Mutations in a minibinder against a bacterial Activator of Hsp90 ATPase homologue

The target was a bacterial Activator of Hsp90 ATPase homologue 1/2-like C-terminal domain-containing protein.

Target sequence: MSELPVTDPELDLVLERVVDVPPELVWRAWTEPEHLKRWFTPAPWTTVECEIDLRPGGAFSTVMRSPGGEEFPNEGCYLEVVPARRLVWTNSLIPGYRPALLDRQDDMSFAFTAFILLAPEGTGTRYTAIAMHSTAATCSKHEQLGFHEGWGKALDQLVALAKSM

Starting binder sequence: PSLLDVLLEAIKKVKEKDPNFDKAYLIAKIKPKDDKNYEVTIKYKDKDGKEKEETFEIPRDEDDDPDVDYEIHVFMGLASVKKRRRR

Folding the sequences together gives this model.
């Protein structure tokens, strides 16, 4: 049974959709680097590098490239890995669980923990993505900057990729 | 107002003007216009995939550097800032 974490609407953002691909393909899209690079960034951005060390405390990092050629690294680590059911990662920790340096006075960056929860729904998947934040202010900023739109478009790209796998 | 506040106000203004606005990807160019305002241009794709551009005047903090332009790339609910000093 897939367990949903207790959420707080002031601190957490949730995207839930039923998608017409099975959980095993969604899982492969998230956990195989060659697949993740093809869907993870809303077009016209690209994911040009990623590292997936699929274990608690293992690296989850990406390099995203803008249409103008600028590169933006994202680093973090996995917290939970339950095949085809539950993937949890955070940018608050670097691999091995050491706290990350996110407080460089750039109010455009903020810490969050992401849950990717997959449940079978007919022949498809009930896909639940949760971003948990430390304050209502950062949660509100993340939403105003387009969490639903961006994570939703990335999910559309994931589904399209999964259908071609 | 902080740089983030300026960006969020511009996003609010685009949403009020264009009901087809989509925040999945946008670029904000923020330039000091005078000692009271930034000129903020939002480039984005709407829900139909059409490329659009909107420009607004938005109050700036008088203590902000008048010689610095900002380019902010917003994607997946994240923002990355580049500064450019005018020459």
């Amino acid at each position: 049974m897939s367990e949903l974490p207790v959420t707080d609407p002031e601190l957490d953002l949730v995207l839930e959709r039923v998608v017409d691909v099975p959980p095993e393909l969604v899982w492969r899209a998230w956990t195989e680097p060659e697949h993740l690079k093809r869907w993870f960034t809303p077009a016209p951005w690209t994911t040009v590098e990623c590292e997936i060390d699929l274990r608690p405390g293992g690296a989850f990092s990406t390099v995203m490239r803008s249409p103008g050629g600028e590169e933006f690294p994202n680093e973090g680590c996995y917290l939970e890995v339950v095949p085809a059911r539950r993937l949890v990662w955070t940018n608050s920790l670097i691999p091995g669980y050491r706290p990350a340096l996110l407080d460089r006075q750039d109010d455009m960056s903020f810490a969050f923990t992401a849950f990717i929860l997959l449940a079978p729904e007919g022949t498809g998947t009930r896909y639940t993505a949760i971003a948990m934040h430390s304050t209502a202010a950062t949660c509100s900023k993340h939403e105003q900057l387009g969490f639903h739109e961006g994570w939703g478009k990335a999910l559309d790209q994931l589904v399209a990729l999964a259908k071609s796998m | 107002p902080s740089l983030l506040d300026v960006l969020l106000e511009a996003i609010k203004k685009v949403k009020e003007k264009d009901p087809n606005f989509d925040k999945a990807y946008l670029i904000a160019k923020i330039k000091p216009k005078d000692d009271k305002n930034y000129e903020v241009t939002i480039k984005y794709k709407d829900k139909d995939g059409k490329e659009k551009e909107e420009t607004f005047e938005i109050p700036r903090d008088e203590d902000d550097d008048p010689d610095v332009d900002y380019e902010i790339h917003v994607f997946m609910g994240l923002a990355s800032v580049k500064k450019r000093r005018r020459r």

All structures and binding effects described here were predicted by a model, and none is an experimental result.

The first candidate carried the binder mutations Leu4→Ala, in the first helix, and Met76→Leu, in the loop between strands 4 and 5. Leu4 had touched target Asp107, Met108, Lys141 and Leu145, while Met76 had rested on target Pro42 and Trp151, with a backbone hydrogen bond to the latter. The pair was predicted to improve binding and became the running best. Ala4 gained a backbone hydrogen bond to Asp107. Leu76 lay against target Phe40, Gly150 and Trp151, its backbone bonding to His142 as well as Trp151. Leucine may have suited this aromatic site, but neither mutation was tested alone.

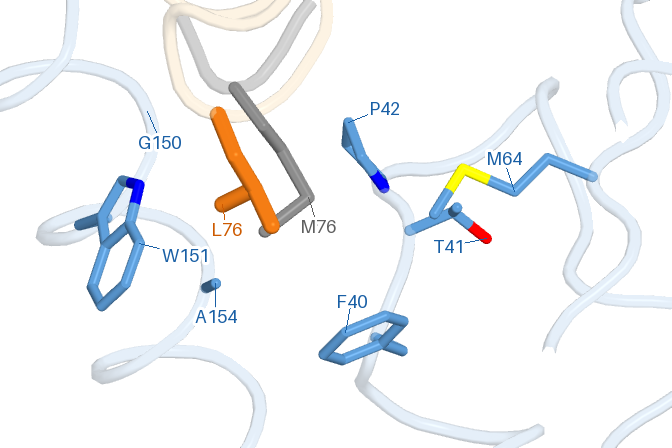
Met76→Leu, with the old side chain gray, the new one orange and target residues, including Phe40, Pro42 and Trp151, blue. Here and below, any dashes link polar atoms that lie close in one sampled model; some don't hold up in repeat predictions, and the text doesn't count them.

Candidate 2 combined Ser2→Glu, near the N-terminus, with Leu8→Ile, in the first helix. Ser2 had hydrogen-bonded to target Asp107, and Leu8 had touched target Gln144 and Leu145. It came out behind the running best in the prediction and was dropped. Ile8 kept those partners and added target Lys141, whereas Glu2 only grazed Asp107. Trading a hydrogen bond for neighboring negative charges may have contributed.

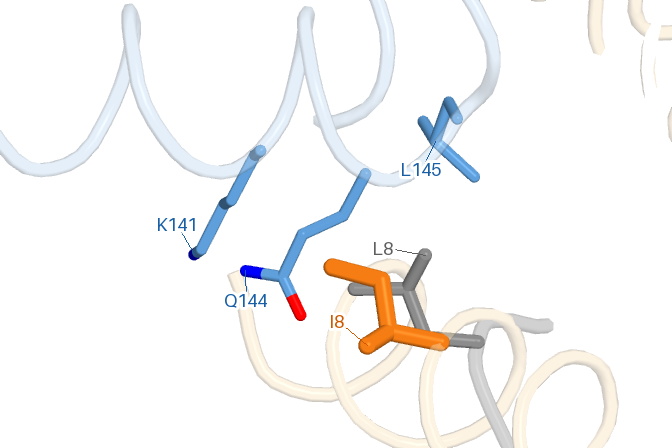
Leu8→Ile beside target Lys141, Gln144 and Leu145.

In candidate 3, Leu76→Val shortened the loop residue that had contacted target Phe40, His142, Gly150 and Trp151. By the model, this design was far less likely to bind, and leucine stayed. The binder could not be placed reliably, so its contacts were unknown. Valine, which branches close to the backbone, perhaps lacked the reach this site required.

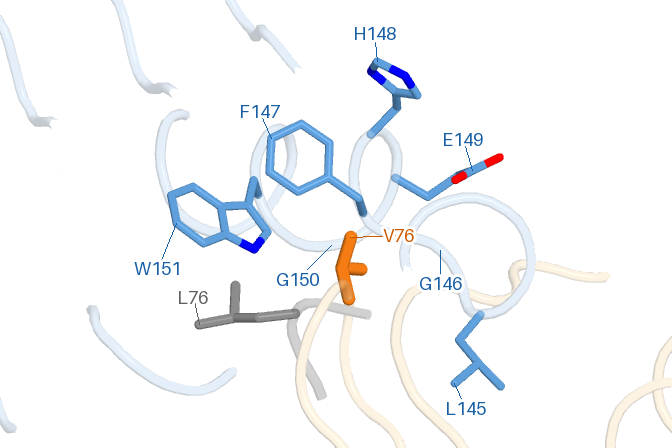
Leu76→Val laid onto the earlier design's pose, near target Phe147, Gly150 and Trp151.

Candidate 4 made Phe75→Val in strand 4, where the ring had touched target Phe40, Thr41, Pro42 and Met64. It came out ahead in the prediction and became the running best. Val75 sat against target Pro42 and Trp45, and binder Leu76 now reached Pro42 and Met64. Removing the ring probably let the adjacent leucine settle onto this nonpolar surface.

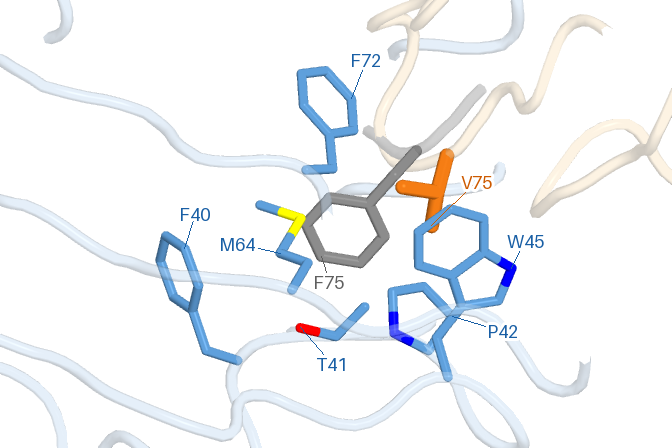
Phe75→Val among target Phe40, Pro42, Trp45 and Met64.

Leu76→Val and Gly77→Ala altered the loop together in candidate 5. Leu76 had contacted target Pro42, Met64, Gly150 and Trp151, while Gly77 had only brushed target Phe110, His142 and Leu145 through Phe147. The mutations were predicted to impair binding severely and were discarded. Val76 moved onto Leu145, Gly146 and Phe147, and Ala77 took over the backbone hydrogen bond to Trp151. The loop appeared to have slipped by one residue, leaving the leucine's site poorly filled.

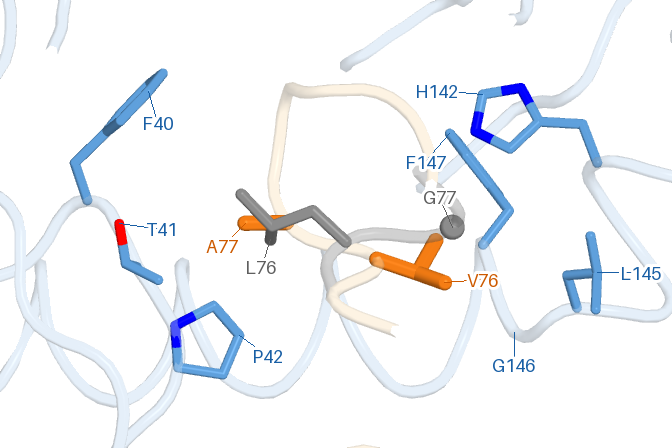
Leu76→Val and Gly77→Ala with target Pro42, His142, Leu145 and Phe147.

Candidate 6 paired Gly77→Val, at that lightly contacting loop position, with Ala79→Tyr in strand 5, where alanine had touched target Met108. It fell far behind in the prediction and was not kept. The binder shifted, with Val77 meeting target Pro42, Gly150 and Ala154 and bonding through its backbone to Trp151, while Tyr79 met target Phe110 and Leu145. Added bulk at either position may have displaced the loop.

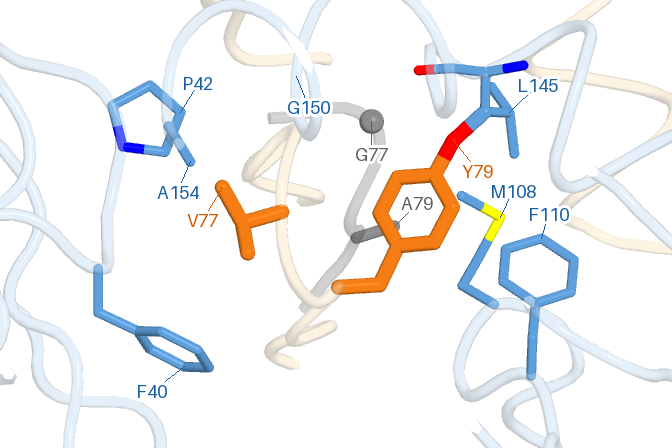
Gly77→Val and Ala79→Tyr near target Pro42, Phe110 and Leu145, with the old binder laid onto the new pose.

Candidate 7 introduced Ala24→Gln, in the loop before strand 1, and Tyr25→Phe, in that strand. Ala24 had touched target Glu149, and Tyr25 had lain on target Pro44 and Trp45. The model rated it less likely to bind, so the running best stood. Gln24 hydrogen-bonded to the backbone of target Ala43, and Phe25 retained only Pro44. Binder Val74 and Leu76 lost target Leu145 and Pro42, respectively, suggesting that the new bond did not offset poorer packing.

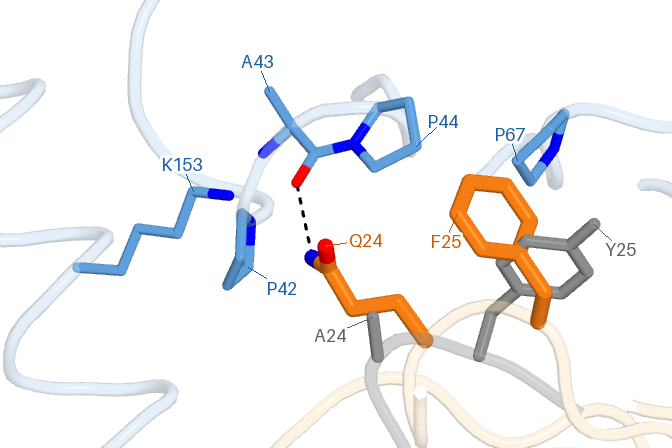
Ala24→Gln and Tyr25→Phe near target Ala43 and Pro44, with the old binder laid onto the new pose.

In candidate 8, Ala24→Leu and Gly77→Ser replaced the alanine against target Glu149 and the glycine near target His142. A large impairment of binding was predicted, and neither was retained. Leu24 touched target Glu149 and Lys153, and Ser77 hydrogen-bonded to target His142 and Trp151. These gains did not explain the result, although binder Leu76 lost target Met64, hinting that a side chain at position 77 disturbed the loop.

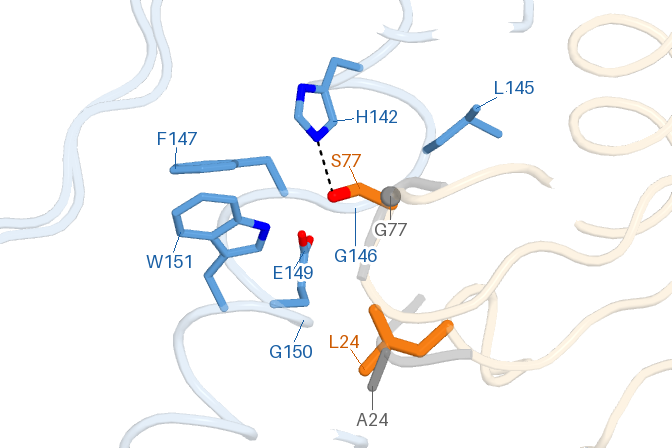
Ala24→Leu and Gly77→Ser with target His142, Glu149 and Trp151.

Candidate 9 carried Ser2→Ile and Ala4→Val near the N-terminus, where Ser2 had by now only skimmed target Asp107 and Ala4 had touched target Met108. Predicted binding was essentially unchanged, and the running best stayed. Ile2 made no lasting contact, while Val4 kept Met108 and added target Lys141. This edge of the interface seemed to tolerate modest changes.

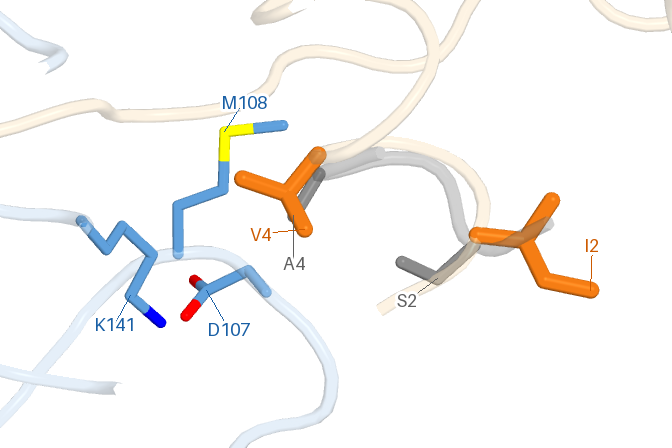
Ser2→Ile and Ala4→Val beside target Asp107, Met108 and Lys141.

Ala24→Ser alone made up candidate 10, adding a hydroxyl to the loop residue that had rested on target Glu149. It came out behind in the prediction and was set aside. Ser24 had no stable target partner. The more polar side chain may have favored water over the small packing contact that alanine supplied.

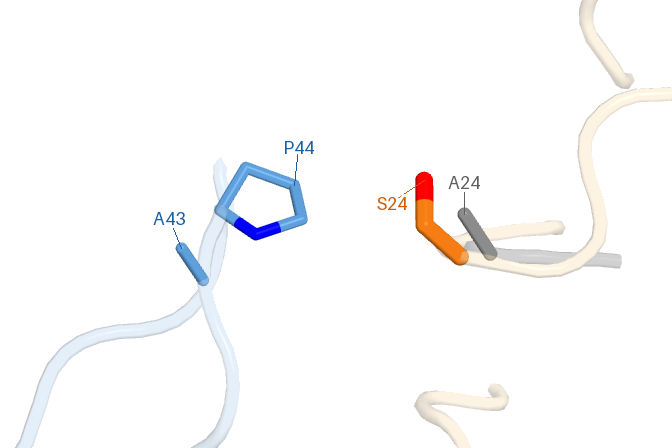
Ala24→Ser with target Ala43 and Pro44, the old binder laid onto the new pose.

Candidate 11 combined Ala24→Tyr and Tyr25→His, replacing the binder's contacts with target Glu149 and with Pro44 and Trp45. It was much less likely to bind, by the model, and was dropped. In a shifted pose, Tyr24 met target Leu145 and Gly146 and hydrogen-bonded to Glu149, but His25 scarcely reached target Ala43 and Pro44. Binder Lys23 also lost its hydrogen bond to the backbone of target Gln144. These losses probably outweighed the new tyrosine's contacts.

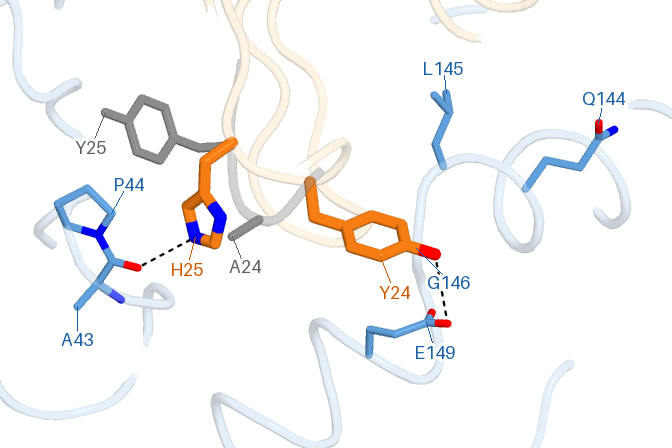
Ala24→Tyr and Tyr25→His near target Pro44, Leu145 and Glu149, with the old binder laid onto the new pose.

Candidate 12 enlarged strand 5 residues through Leu78→Phe and Ala79→Leu, whose predecessors had touched target Phe110 and Met108, respectively. The pair was predicted to impair binding and was not carried forward. Phe78 left Phe110 for target Pro42 and Met64, while Leu79 spanned target Met108, Phe110 and Leu145. The new ring may have competed for the surface used by binder Leu76.

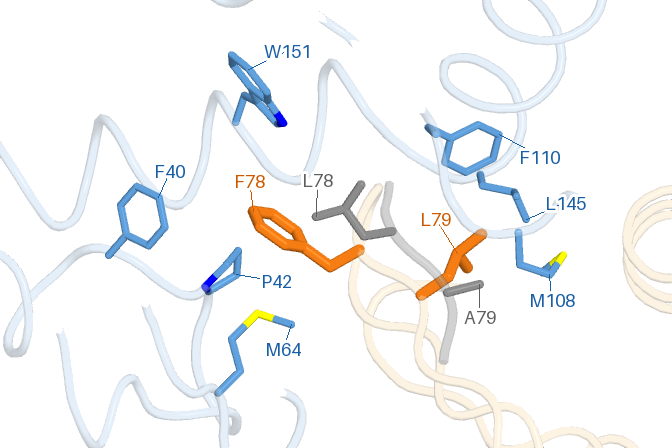
Leu78→Phe and Ala79→Leu among target Pro42, Met64, Met108 and Phe110.

Candidate 13 joined Pro1→Ser, at a terminus without steady target contact, to His73→Tyr in strand 4, where histidine had touched target Trp45 and Glu70. The model found it more likely to bind, and it became the running best. Ser1 remained free, while Tyr73 kept the histidine's partners and added target Ser66 and Phe72. Broader coverage of this partly aromatic patch was the likelier cause, although the mutations were not separated.

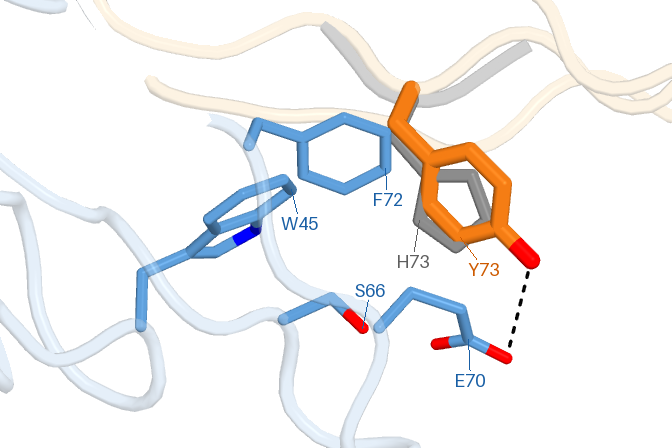
His73→Tyr beside target Trp45, Ser66, Glu70 and Phe72.

In candidate 14, Ile11→Val trimmed a residue of the first helix that had lightly touched target Gln144 and Leu145. It came out level in the prediction, and isoleucine was retained. Val11 made the same marginal contacts, so the missing carbon presumably mattered little.

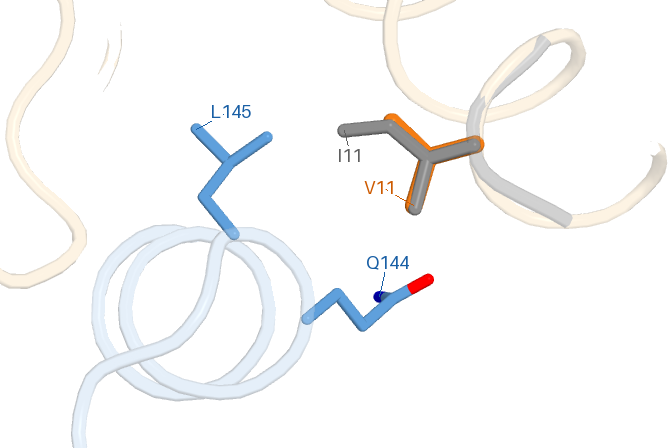
Ile11→Val near target Gln144 and Leu145.

Candidate 15 placed Ala4→Trp in the first helix and Ala79→Tyr in strand 5, where both alanines had touched target Met108. It trailed the running best in the prediction and was discarded. Trp4 lay on target Lys141 and Leu145, and Tyr79 on target Phe110 and Leu145. Binder Leu8 lost its own contact with Leu145, suggesting that the large rings crowded out existing packing.

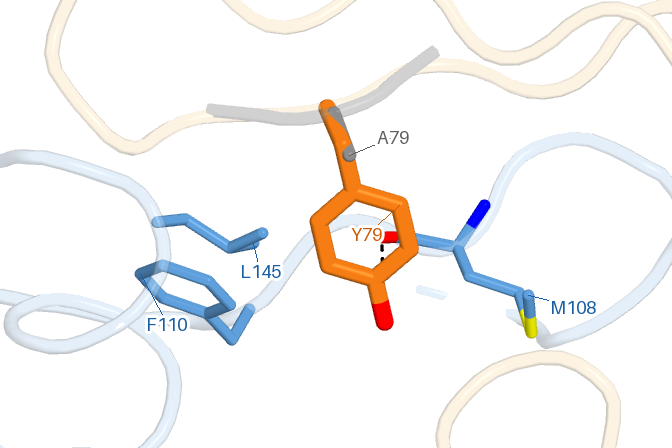
Ala79→Tyr with target Met108, Phe110 and Leu145.

Tyr73→Gln and Ala79→Ser made strands 4 and 5 more polar in candidate 16. Tyr73 had covered target Trp45, Ser66, Glu70 and Phe72, and Ala79 had met target Met108. Binding was predicted to be greatly impaired, and the running best was unchanged. The binder moved, with Gln73 keeping Trp45 and hydrogen-bonding to Ser66 and Glu70 but losing Phe72, while Ser79 made only glancing contacts. The hydrogen bonds apparently could not replace nonpolar packing.

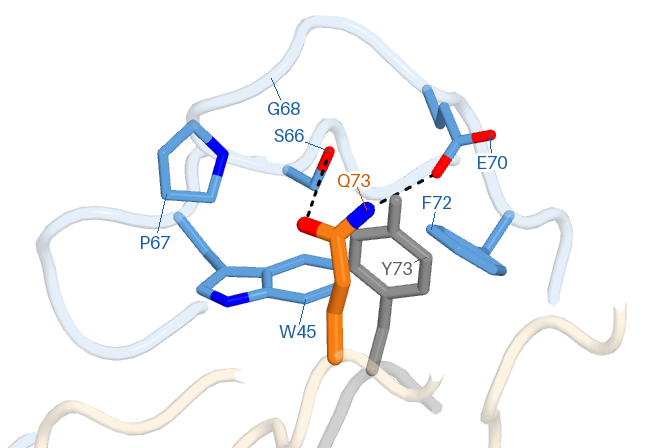
Tyr73→Gln beside target Trp45, Ser66, Glu70 and Phe72.

Candidate 17 combined Leu26→Tyr in strand 1 with Ser80→Phe in strand 5. Leu26 had lacked a consistent target partner, and Ser80 had touched target Phe72. It came out ahead in the prediction, and both mutations were kept. Tyr26 lay against target Leu145 and hydrogen-bonded to its backbone, while Phe80 covered target Met64, Phe72 and Asn74. Either ring, or both, may have helped by reaching surface that the shorter residues had missed.

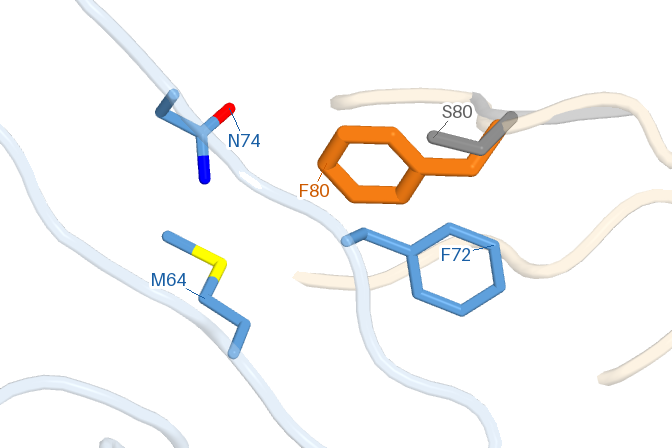
Ser80→Phe with target Met64, Phe72 and Asn74.

Candidate 17 was the best design overall and, by the model, far more likely to bind than the starting binder. It carried Pro1→Ser, Leu4→Ala, Leu26→Tyr, His73→Tyr, Phe75→Val, Met76→Leu and Ser80→Phe, and its interface was predicted with confidence.

Final binder sequence: SSLADVLLEAIKKVKEKDPNFDKAYYIAKIKPKDDKNYEVTIKYKDKDGKEKEETFEIPRDEDDDPDVDYEIYVVLGLAFVKKRRRR

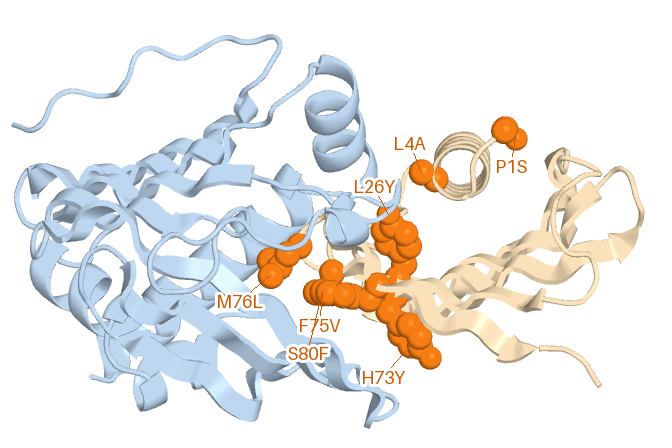
The final complex, with the target pale blue, the binder pale orange and side chains that differ from the start as orange spheres.

The predictions favored an interface centered on binder strands 4 and 5 and their connecting loop. Leucine at position 76 covered target Pro42, Met64, Gly150 and Trp151, with a backbone hydrogen bond to Trp151, and compact valine was preferred to phenylalanine at position 75. Aromatic residues at 73 and 80 lay around target Phe72, and tyrosine at 26 joined the binder's nonpolar first helix against target Leu145, though each arrived alongside another mutation. Alanine at 24, against target Glu149, and tyrosine at 25, against target Pro44 and Trp45, were best left in place.

The clearest changes to avoid were valine at 76 and serine at 24, each predicted to impair binding on its own. Every candidate that replaced binder Gly77 fell far behind, and those that altered Leu78 or Ala79 also lost ground, although all were paired mutations. The predictions thus favored keeping glycine at 77, leucine at 78 and a small nonpolar residue at 79, and did not favor extra hydrogen bonds gained at the cost of existing packing.